Biochemist: The target is the universal stress protein UspA from Micrococcaceae, and the starting design is a 63-residue minibinder.

The target sequence is: MKDQPEKPVMIVGIDGSDASIEALRQAVRLAAALGARVEAVLCWNYPSVYEPPTMMGTSTAEFEGEAQKVLDGAVERAVGLDWPDSLTTRLIHGPARPALIEASKNAVMLVLGRRGFGGFLGLLMGSVSSACTAHASCPVLVVHYPLQDKSHV

The starting binder sequence is: MKNLKKILKLLNDEFGLDVSYKDGKVKAAEDVEVRVVNDDYLEVYFKTKEGQKMLFRIPLKDN

Structure prediction before any mutation:
């Protein structure tokens, strides 16, 4: 008999920004405490049809391949080359807001990053993190990443 | 409420927030801002020791 319940999943929204990478670092740490697996999700879409093809590539496979490179690079920056067994990646074709809200229905936590200069109330949310905190079906953690690197003072 | 208890324990263990919620009442450390939103959600605003601002929104009902 091999019918075991799936481990609970934490979903992390990745867009390649430093904020999303820090969100992934936090998710990996928290997942260990929860006994959860982590799924790093990047949502991608086609560029506008009015942009020149030479700036965007010429095929669907090229756009999807670029999205995969961004996702893999973000994971590599967050956890290095030796990924935890509990970490997987997923590309979703489509707008991030509805995709992440749908994914939250089966997740124990959704983790997102946000950049900005404002205080807690002024600039907490981009449109994705705002929609997810308003509409997600699971707990949502928003990790605010400051715009200025504090390295070397 | 089982997920709520797990998440609050996680927050307290990992971030030292000392947040509790019982019978509609919230206790938290002075430097942690907690709000109950429409009896549906608990919102916890805090900073880590590294200065990262975080918002945790937790549904008050399981699911």
């Amino acid at each position: 008999m091999k019918d075991q319940p799936e481990k609970p999943v934490m979903i992390v929204g990745i867009d390649g920004s430093d904020a999303s990478i820090e969100a992934l670092r936090q998710a990996v740490r928290l997942a260990a405490a929860l006994g959860a697996r982590v799924e790093a999700v990047l949502c991608w879409n086609y560029p506008s049809v009015y942009e020149p093809p030479t700036m965007m590539g010429t095929s669907t496979a090229e756009f999807e391949g670029e999205a995969q490179k961004v996702l893999d690079g973000a994971v590599e920056r967050a956890v290095g080359l030796d990924w935890p067994d509990s970490l997987t990646t997923r590309l979703i074709h489509g707008p991030a807001r509805p995709a992440l809200i749908e994914a939250s229905k089966n997740a124990v936590m959704l983790v997102l990053g946000r950049r900005g200069f404002g205080g807690f109330l002024g600039l907490l949310m981009g449109s994705v993190s705002s929609a997810c905190t308003a509409h997600a079906s699971c707990p949502v953690l928003v990790v605010h990443y400051p715009l200025q690197d504090k390295s070397h003072v | 409420m089982k997920n709520l208890k797990k998440i609050l324990k996680l927050l307290n263990d990992e971030f030292g927030l000392d947040v509790s919620y019982k019978d509609g009442k919230v206790k938290a450390a002075e430097d942690v801002e907690v709000r109950v939103v429409n009896d549906d959600y608990l919102e916890v605003y805090f900073k880590t020791k590294e200065g990262q601002k975080m918002l945790f929104r937790i549904p008050l009902k399981d699911n």

What does the site look like?

Structural biologist: Every structure and binding outcome here is predicted from a modelled interface, and none is measured. The target offers a strand, V140 to H144, beside a helix carrying Q26, L30 and L34, with M109 and P139 adding nonpolar surface. The binder's fifth strand pairs with that target strand through backbone hydrogen bonds, while its first helix lies against the target helix.

Biochemist: What happens with Q52L in the binder's fifth strand?

Structural biologist: Q52 only grazes target E22, V143 and H144, yet predicted binding is greatly reduced. The mutant has no reliable placement on the target. Such light contacts hardly explain the loss, though this partly polar spot may suit an amide better than a hydrocarbon.

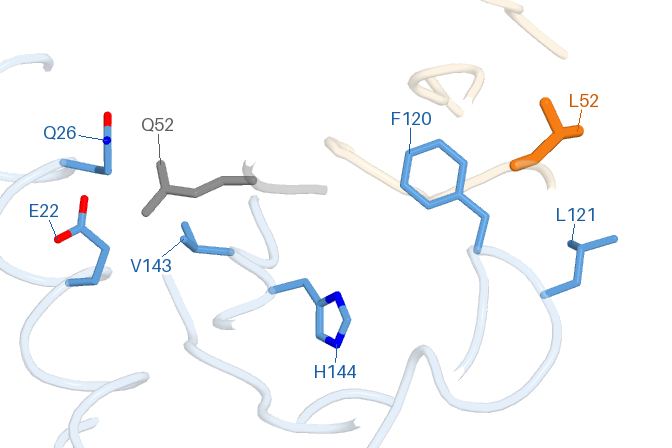
Q52L overlaid on the earlier pose near target E22, V143 and H144, with the old side chain gray, the new one orange and target residues blue. Each close-up shows one of several predicted models, with close polar atoms joined by dashes; the description keeps to bonds found in a majority of the models.

Biochemist: Back on the starting design, what about F46L, M54L and L55A together?

Structural biologist: F46, in the fourth strand, brushes target F120. In the fifth, M54 rests on target Q26, L141 and V143, while L55 touches target M125 and pairs with V142. This design is a much poorer predicted binder, with no dependable pose. Trimming nonpolar side chains may leave gaps, but no single mutation can be blamed.

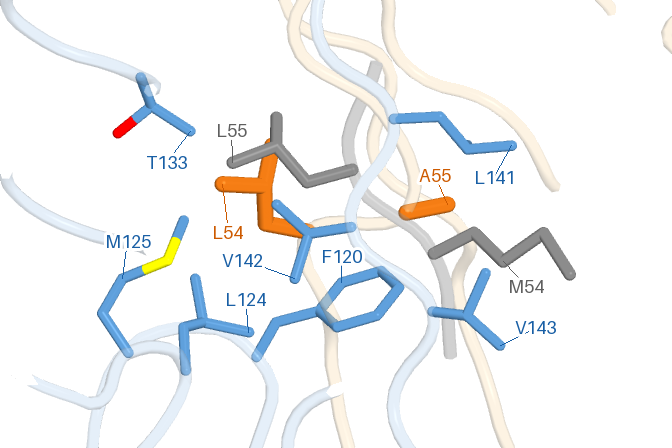
M54L and L55A overlaid on the earlier pose, near target M125, L141, V142 and V143.

Biochemist: And F15Y, in the first helix?

Structural biologist: F15 lies against target L30. Predicted binding is essentially unchanged, so the start remains the best design so far. Tyrosine keeps that contact and hydrogen-bonds to target Q26, perhaps gaining only enough to pay for taking its hydroxyl out of water.

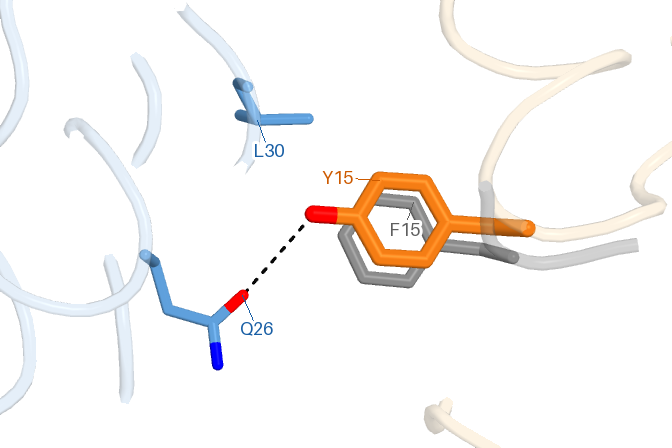
F15Y beside target Q26 and L30.

Biochemist: What does L10K do in the same helix?

Structural biologist: L10 nestles against target L30 and L34. The mutation is predicted to destabilize the complex severely, and no trustworthy pose emerges. A charged group is probably costly to bury against those leucines.

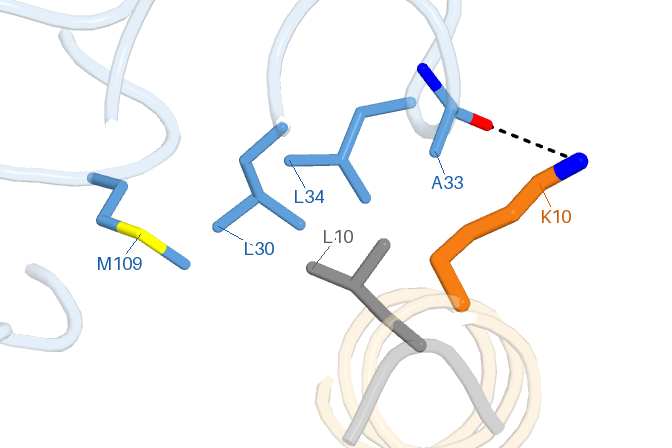
L10K with target L30, A33, L34 and M109.

Biochemist: How about combining F15N, K53N and F56W?

Structural biologist: F15 touches target L30. In the fifth strand, K53 hydrogen-bonds to the target's G118 backbone, contacts F120 and pairs with H144, while F56 covers target M109 and P139 through L141. Predicted binding is reduced. N15 makes no lasting contact, N53 keeps only target H144, and W56 meets target L30, M109 and L141. Binder I7 gains target M109, but the losses may outweigh the additions.

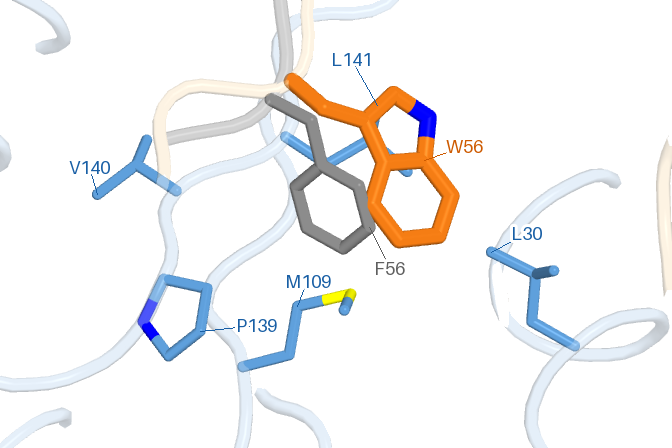
F56W among target L30, M109, P139 and L141.

Biochemist: Suppose the mutations are L10V, M54F and F56M?

Structural biologist: L10 sits on the target's helix leucines, and M54 and F56 share target L141. The result is a poorer predicted binder. The pose shifts: V10 meets target A33 and L34, F54 moves to target T133, V142 and H144, and M56 touches target V140 and L141. Binder K53 loses its backbone pairing. The combined changes in shape plausibly disturb the strand's alignment.

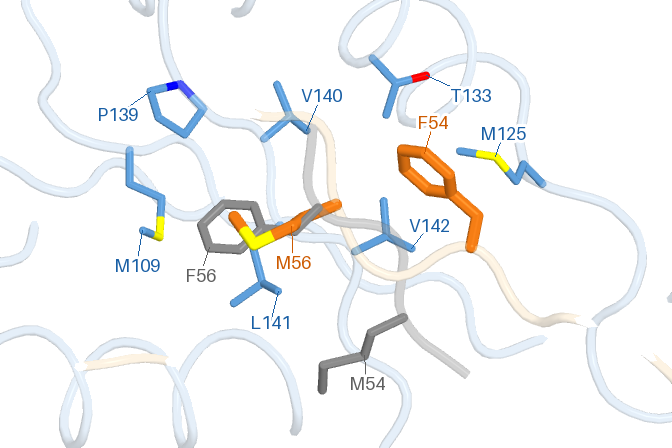
M54F and F56M near target T133, V140, L141 and V142, with the old binder overlaid on the new pose.

Biochemist: What comes of L10Y, E14Q and N63Q?

Structural biologist: L10 and its helix neighbor E14 share target L30, and loop residue N63 skims target S137. Predicted binding is reduced. Q14 retains target L30, but Y10 keeps only target L34, Q63 has no steady partner, and binder F15 loses target L30. The bulky ring may pry the helices apart, though its effect is not isolated.

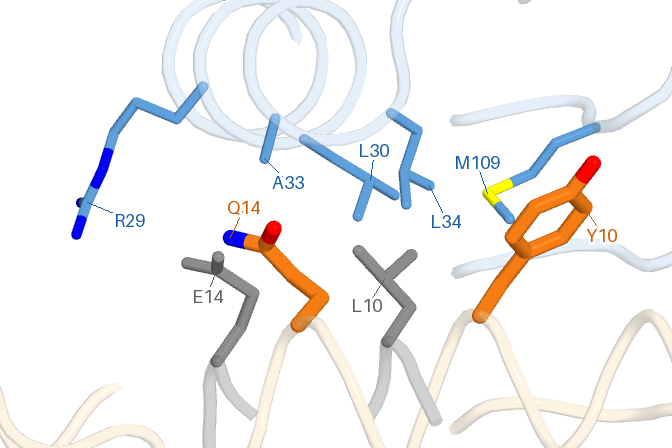
L10Y and E14Q facing target R29, L30, A33 and L34.

Biochemist: And L10E alone?

Structural biologist: Replacing the leucine that spans target L30 and L34 is predicted to destabilize the complex, so the starting design still stands. The binder shifts, with E10 touching only target L34 and binder L11 taking up target L30. This greasy patch seems to welcome neither charge.

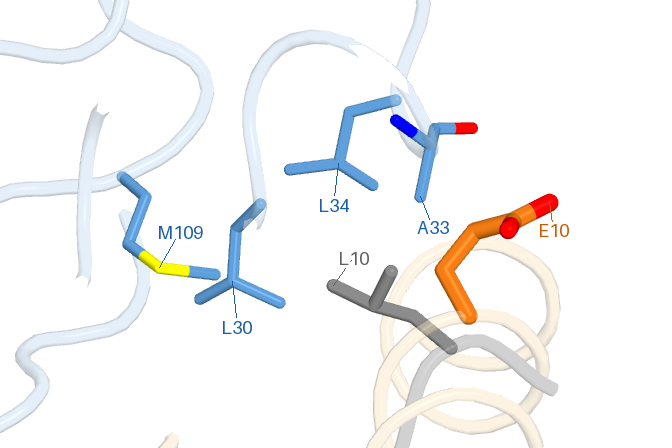
L10E near target L30, A33, L34 and M109.

Biochemist: What about K6R, E14H and K53L?

Structural biologist: K6, in the first helix, has no regular partner. E14 touches target L30, and K53 engages target G118, F120 and H144. Predicted binding is improved, and this becomes the best design so far. R6 reaches target L34 and V108, H14 stays on target L30, and L53 keeps only target H144, backbone pairing included. Binder N3 gains target P139, while F56 loses target P139 and V140. Broader helix contact may help, but this design cannot apportion the credit.

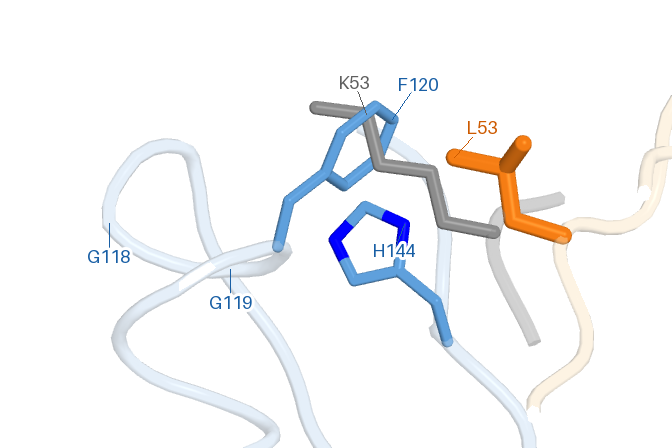
K53L beside target G118, G119, F120 and H144.

Biochemist: With those carried forward, what do L10A, F56Y and R57N do?

Structural biologist: L10 contacts the target's helix leucines, F56 contacts target M109 and L141, and R57 leans on target T133 while pairing with V140. Predicted binding is sharply reduced, and the binder cannot be placed with confidence. Lost packing and a buried hydroxyl could both contribute.

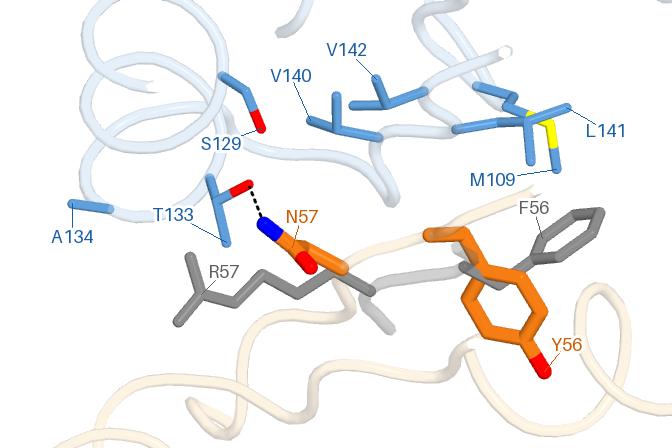
F56Y and R57N near target M109, T133, V140 and L141.

Biochemist: How does F15Y fare in this background?

Structural biologist: F15 still rests on target L30. Here the mutant is a poorer predicted binder. Y15 keeps that contact without bonding to target Q26, while binder N3 loses target P139 and binder R6 loses target L34. Accommodating the hydroxyl may loosen the helix's other end.

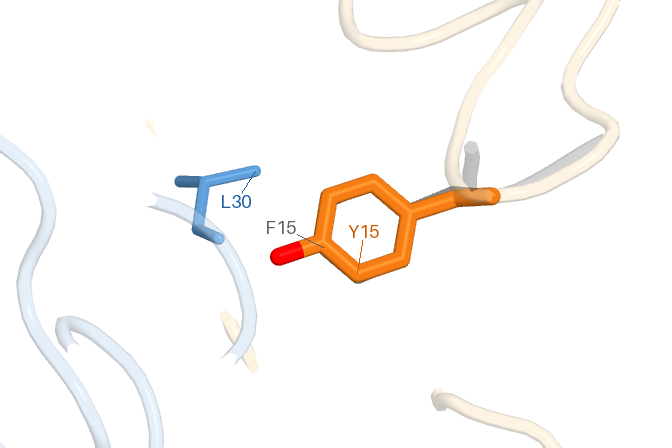
F15Y next to target L30.

Biochemist: And F15Y together with V34I and F56M?

Structural biologist: F15 touches target L30, F56 touches target M109 and L141, and the binder's V34, in its third strand, has no persistent contact. Predicted binding is about unchanged, so none is kept. Y15 now lies against target Q26 and hydrogen-bonds to it, I34 stays uninvolved, and M56 retains phenylalanine's partners. The effects could be small or could cancel.

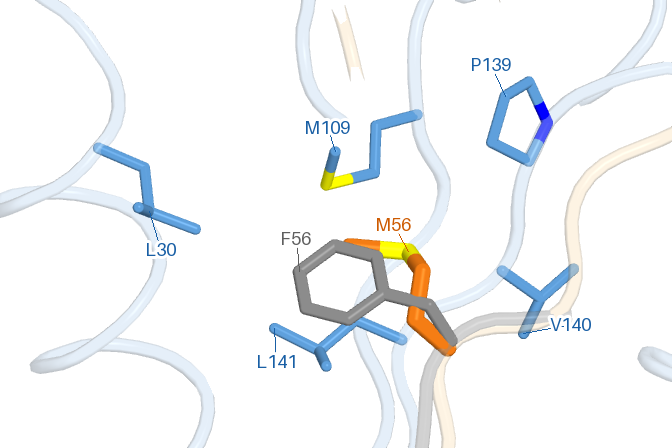
F56M with target L30, M109, P139 and L141.

Biochemist: What about L10V by itself?

Structural biologist: L10 bridges target L30 and L34, and with valine predicted binding is reduced. V10 touches target A33 and L34, apparently too short to reach L30. Binder F56 regains target P139 and V140, but binder N3 and R6 let go of target P139 and L34, respectively.

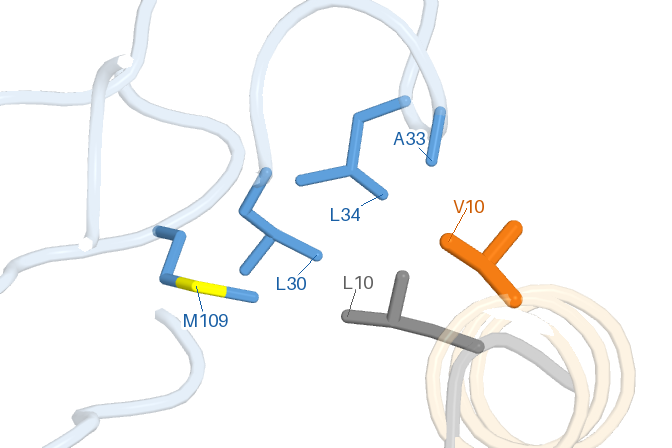
L10V facing target L30, A33 and L34.

Biochemist: And L10M?

Structural biologist: The original partners are again target L30 and L34. This mutation is predicted to destabilize the complex greatly. M10 keeps both, and the binder's fifth strand even gains contacts, although binder N3 loses target P139 and binder Y45 loses target F120. The contacts don't explain so large a drop, but leucine's particular shape may matter.

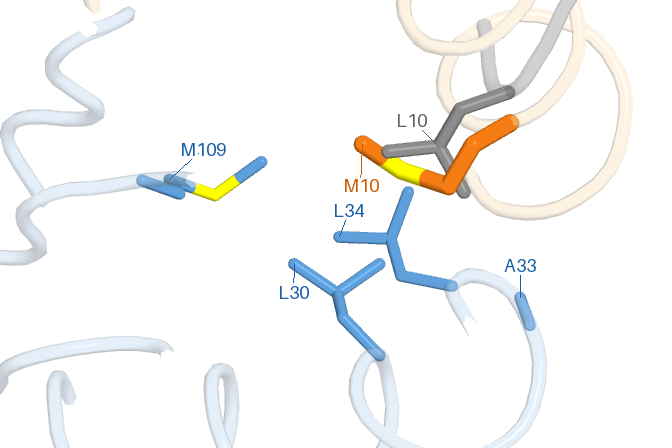
L10M beside target L30, L34 and M109.

Biochemist: In the fifth strand, what does R57E do?

Structural biologist: R57 lies against target T133 and pairs with V140. The glutamate version is a poorer predicted binder. Its backbone bond survives, but the contact with target T133 goes, suggesting that arginine's reach, or possibly its charge, is useful.

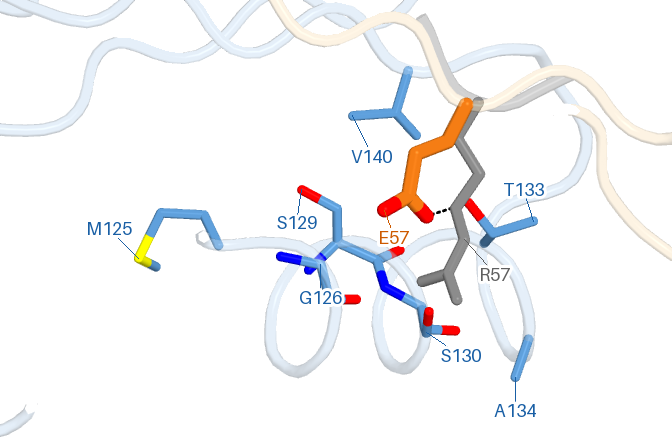
R57E near target S129, T133, A134 and V140.

Biochemist: What if L53K restores the original lysine?

Structural biologist: L53 contacts target H144 and pairs with its backbone. Predicted binding is reduced, so leucine stays. K53 makes the same contacts, which leaves the cause unclear, although leucine may be easier to shield from water there. The reversal does show that leucine contributes in this background.

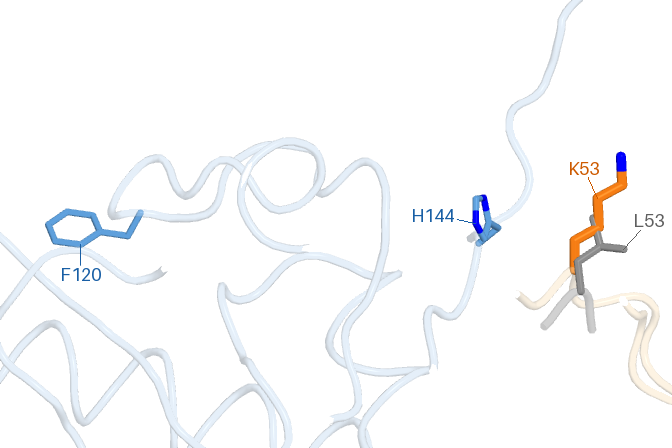
L53K alongside target F120 and H144.

Biochemist: How about F56M alone?

Structural biologist: F56 sits against target M109 and L141. The mutation is predicted to stabilize the complex, and it joins the best design so far. M56 has the same partners, so I can only infer that a flexible chain fits them more comfortably than a rigid ring.

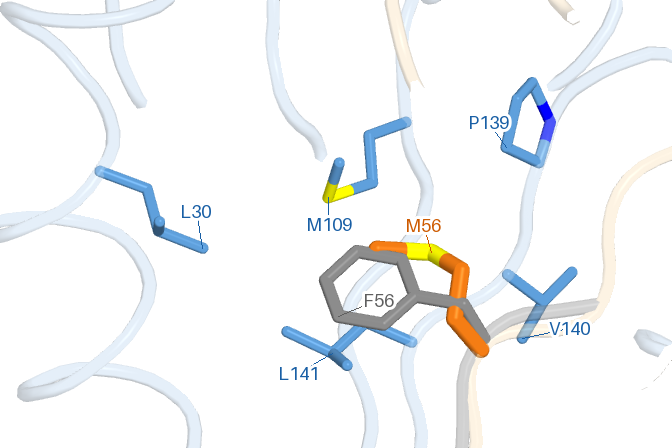
F56M among target M109, P139, V140 and L141.

Biochemist: With M56 in place, what does F15Y do?

Structural biologist: F15 contacts target L30 as before. Predicted binding is effectively unchanged, and phenylalanine stays. Y15 holds that contact and hydrogen-bonds to target Q26, a bond that again seems only to offset the hydroxyl's cost.

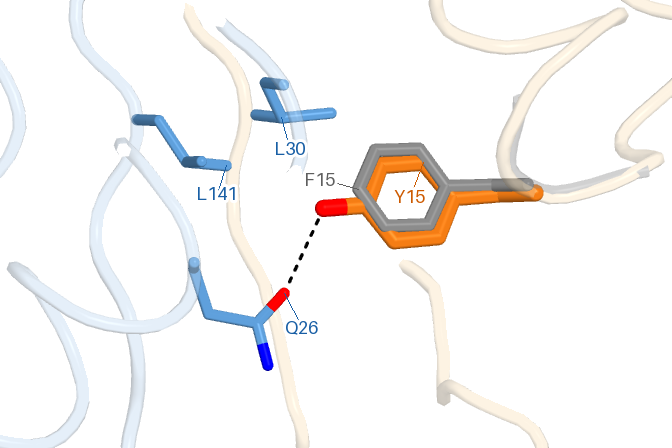
F15Y with target Q26, L30 and L141.

Biochemist: Which design is best overall?

Structural biologist: The one carrying K6R, E14H, K53L and F56M. It is a far better predicted binder than the start, with a confidently modelled interface.

Its sequence is: MKNLKRILKLLNDHFGLDVSYKDGKVKAAEDVEVRVVNDDYLEVYFKTKEGQLMLMRIPLKDN

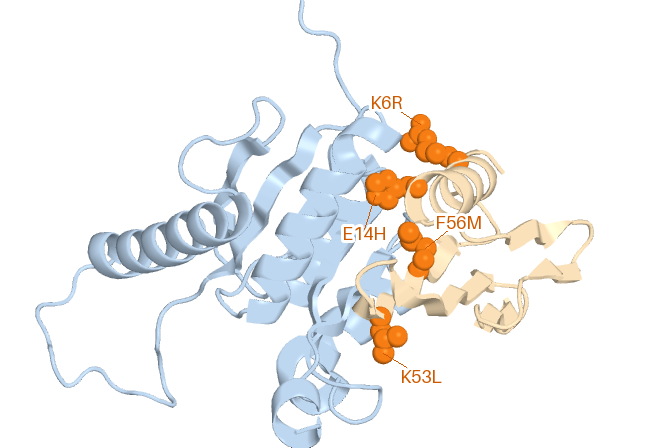
The final complex, with the target pale blue, the binder pale orange and side chains that differ from the start as orange spheres.

Biochemist: So what does this target want from a binder?

Structural biologist: The predictions favor a strand whose positions 53, 55 and 57 pair with the backbone of target H144, V142 and V140. Along it, they prefer leucine to lysine at 53, methionine to phenylalanine at 56, and arginine to glutamate at 57. They also favor keeping Q52, which in the final model hydrogen-bonds to target Q26 and H144. Binder M54 and L55 look worth retaining, though they change only alongside other mutations.

On the binder's helix, they favor leucine at 10 against target L30 and L34, with phenylalanine sufficient at 15. R6 and H14 touch the same patch, but their separate contributions are unknown. The things to avoid are charge or a different shape at 10, leucine at 52, and assuming that an extra hydrogen bond, such as tyrosine's at 15, must improve predicted binding.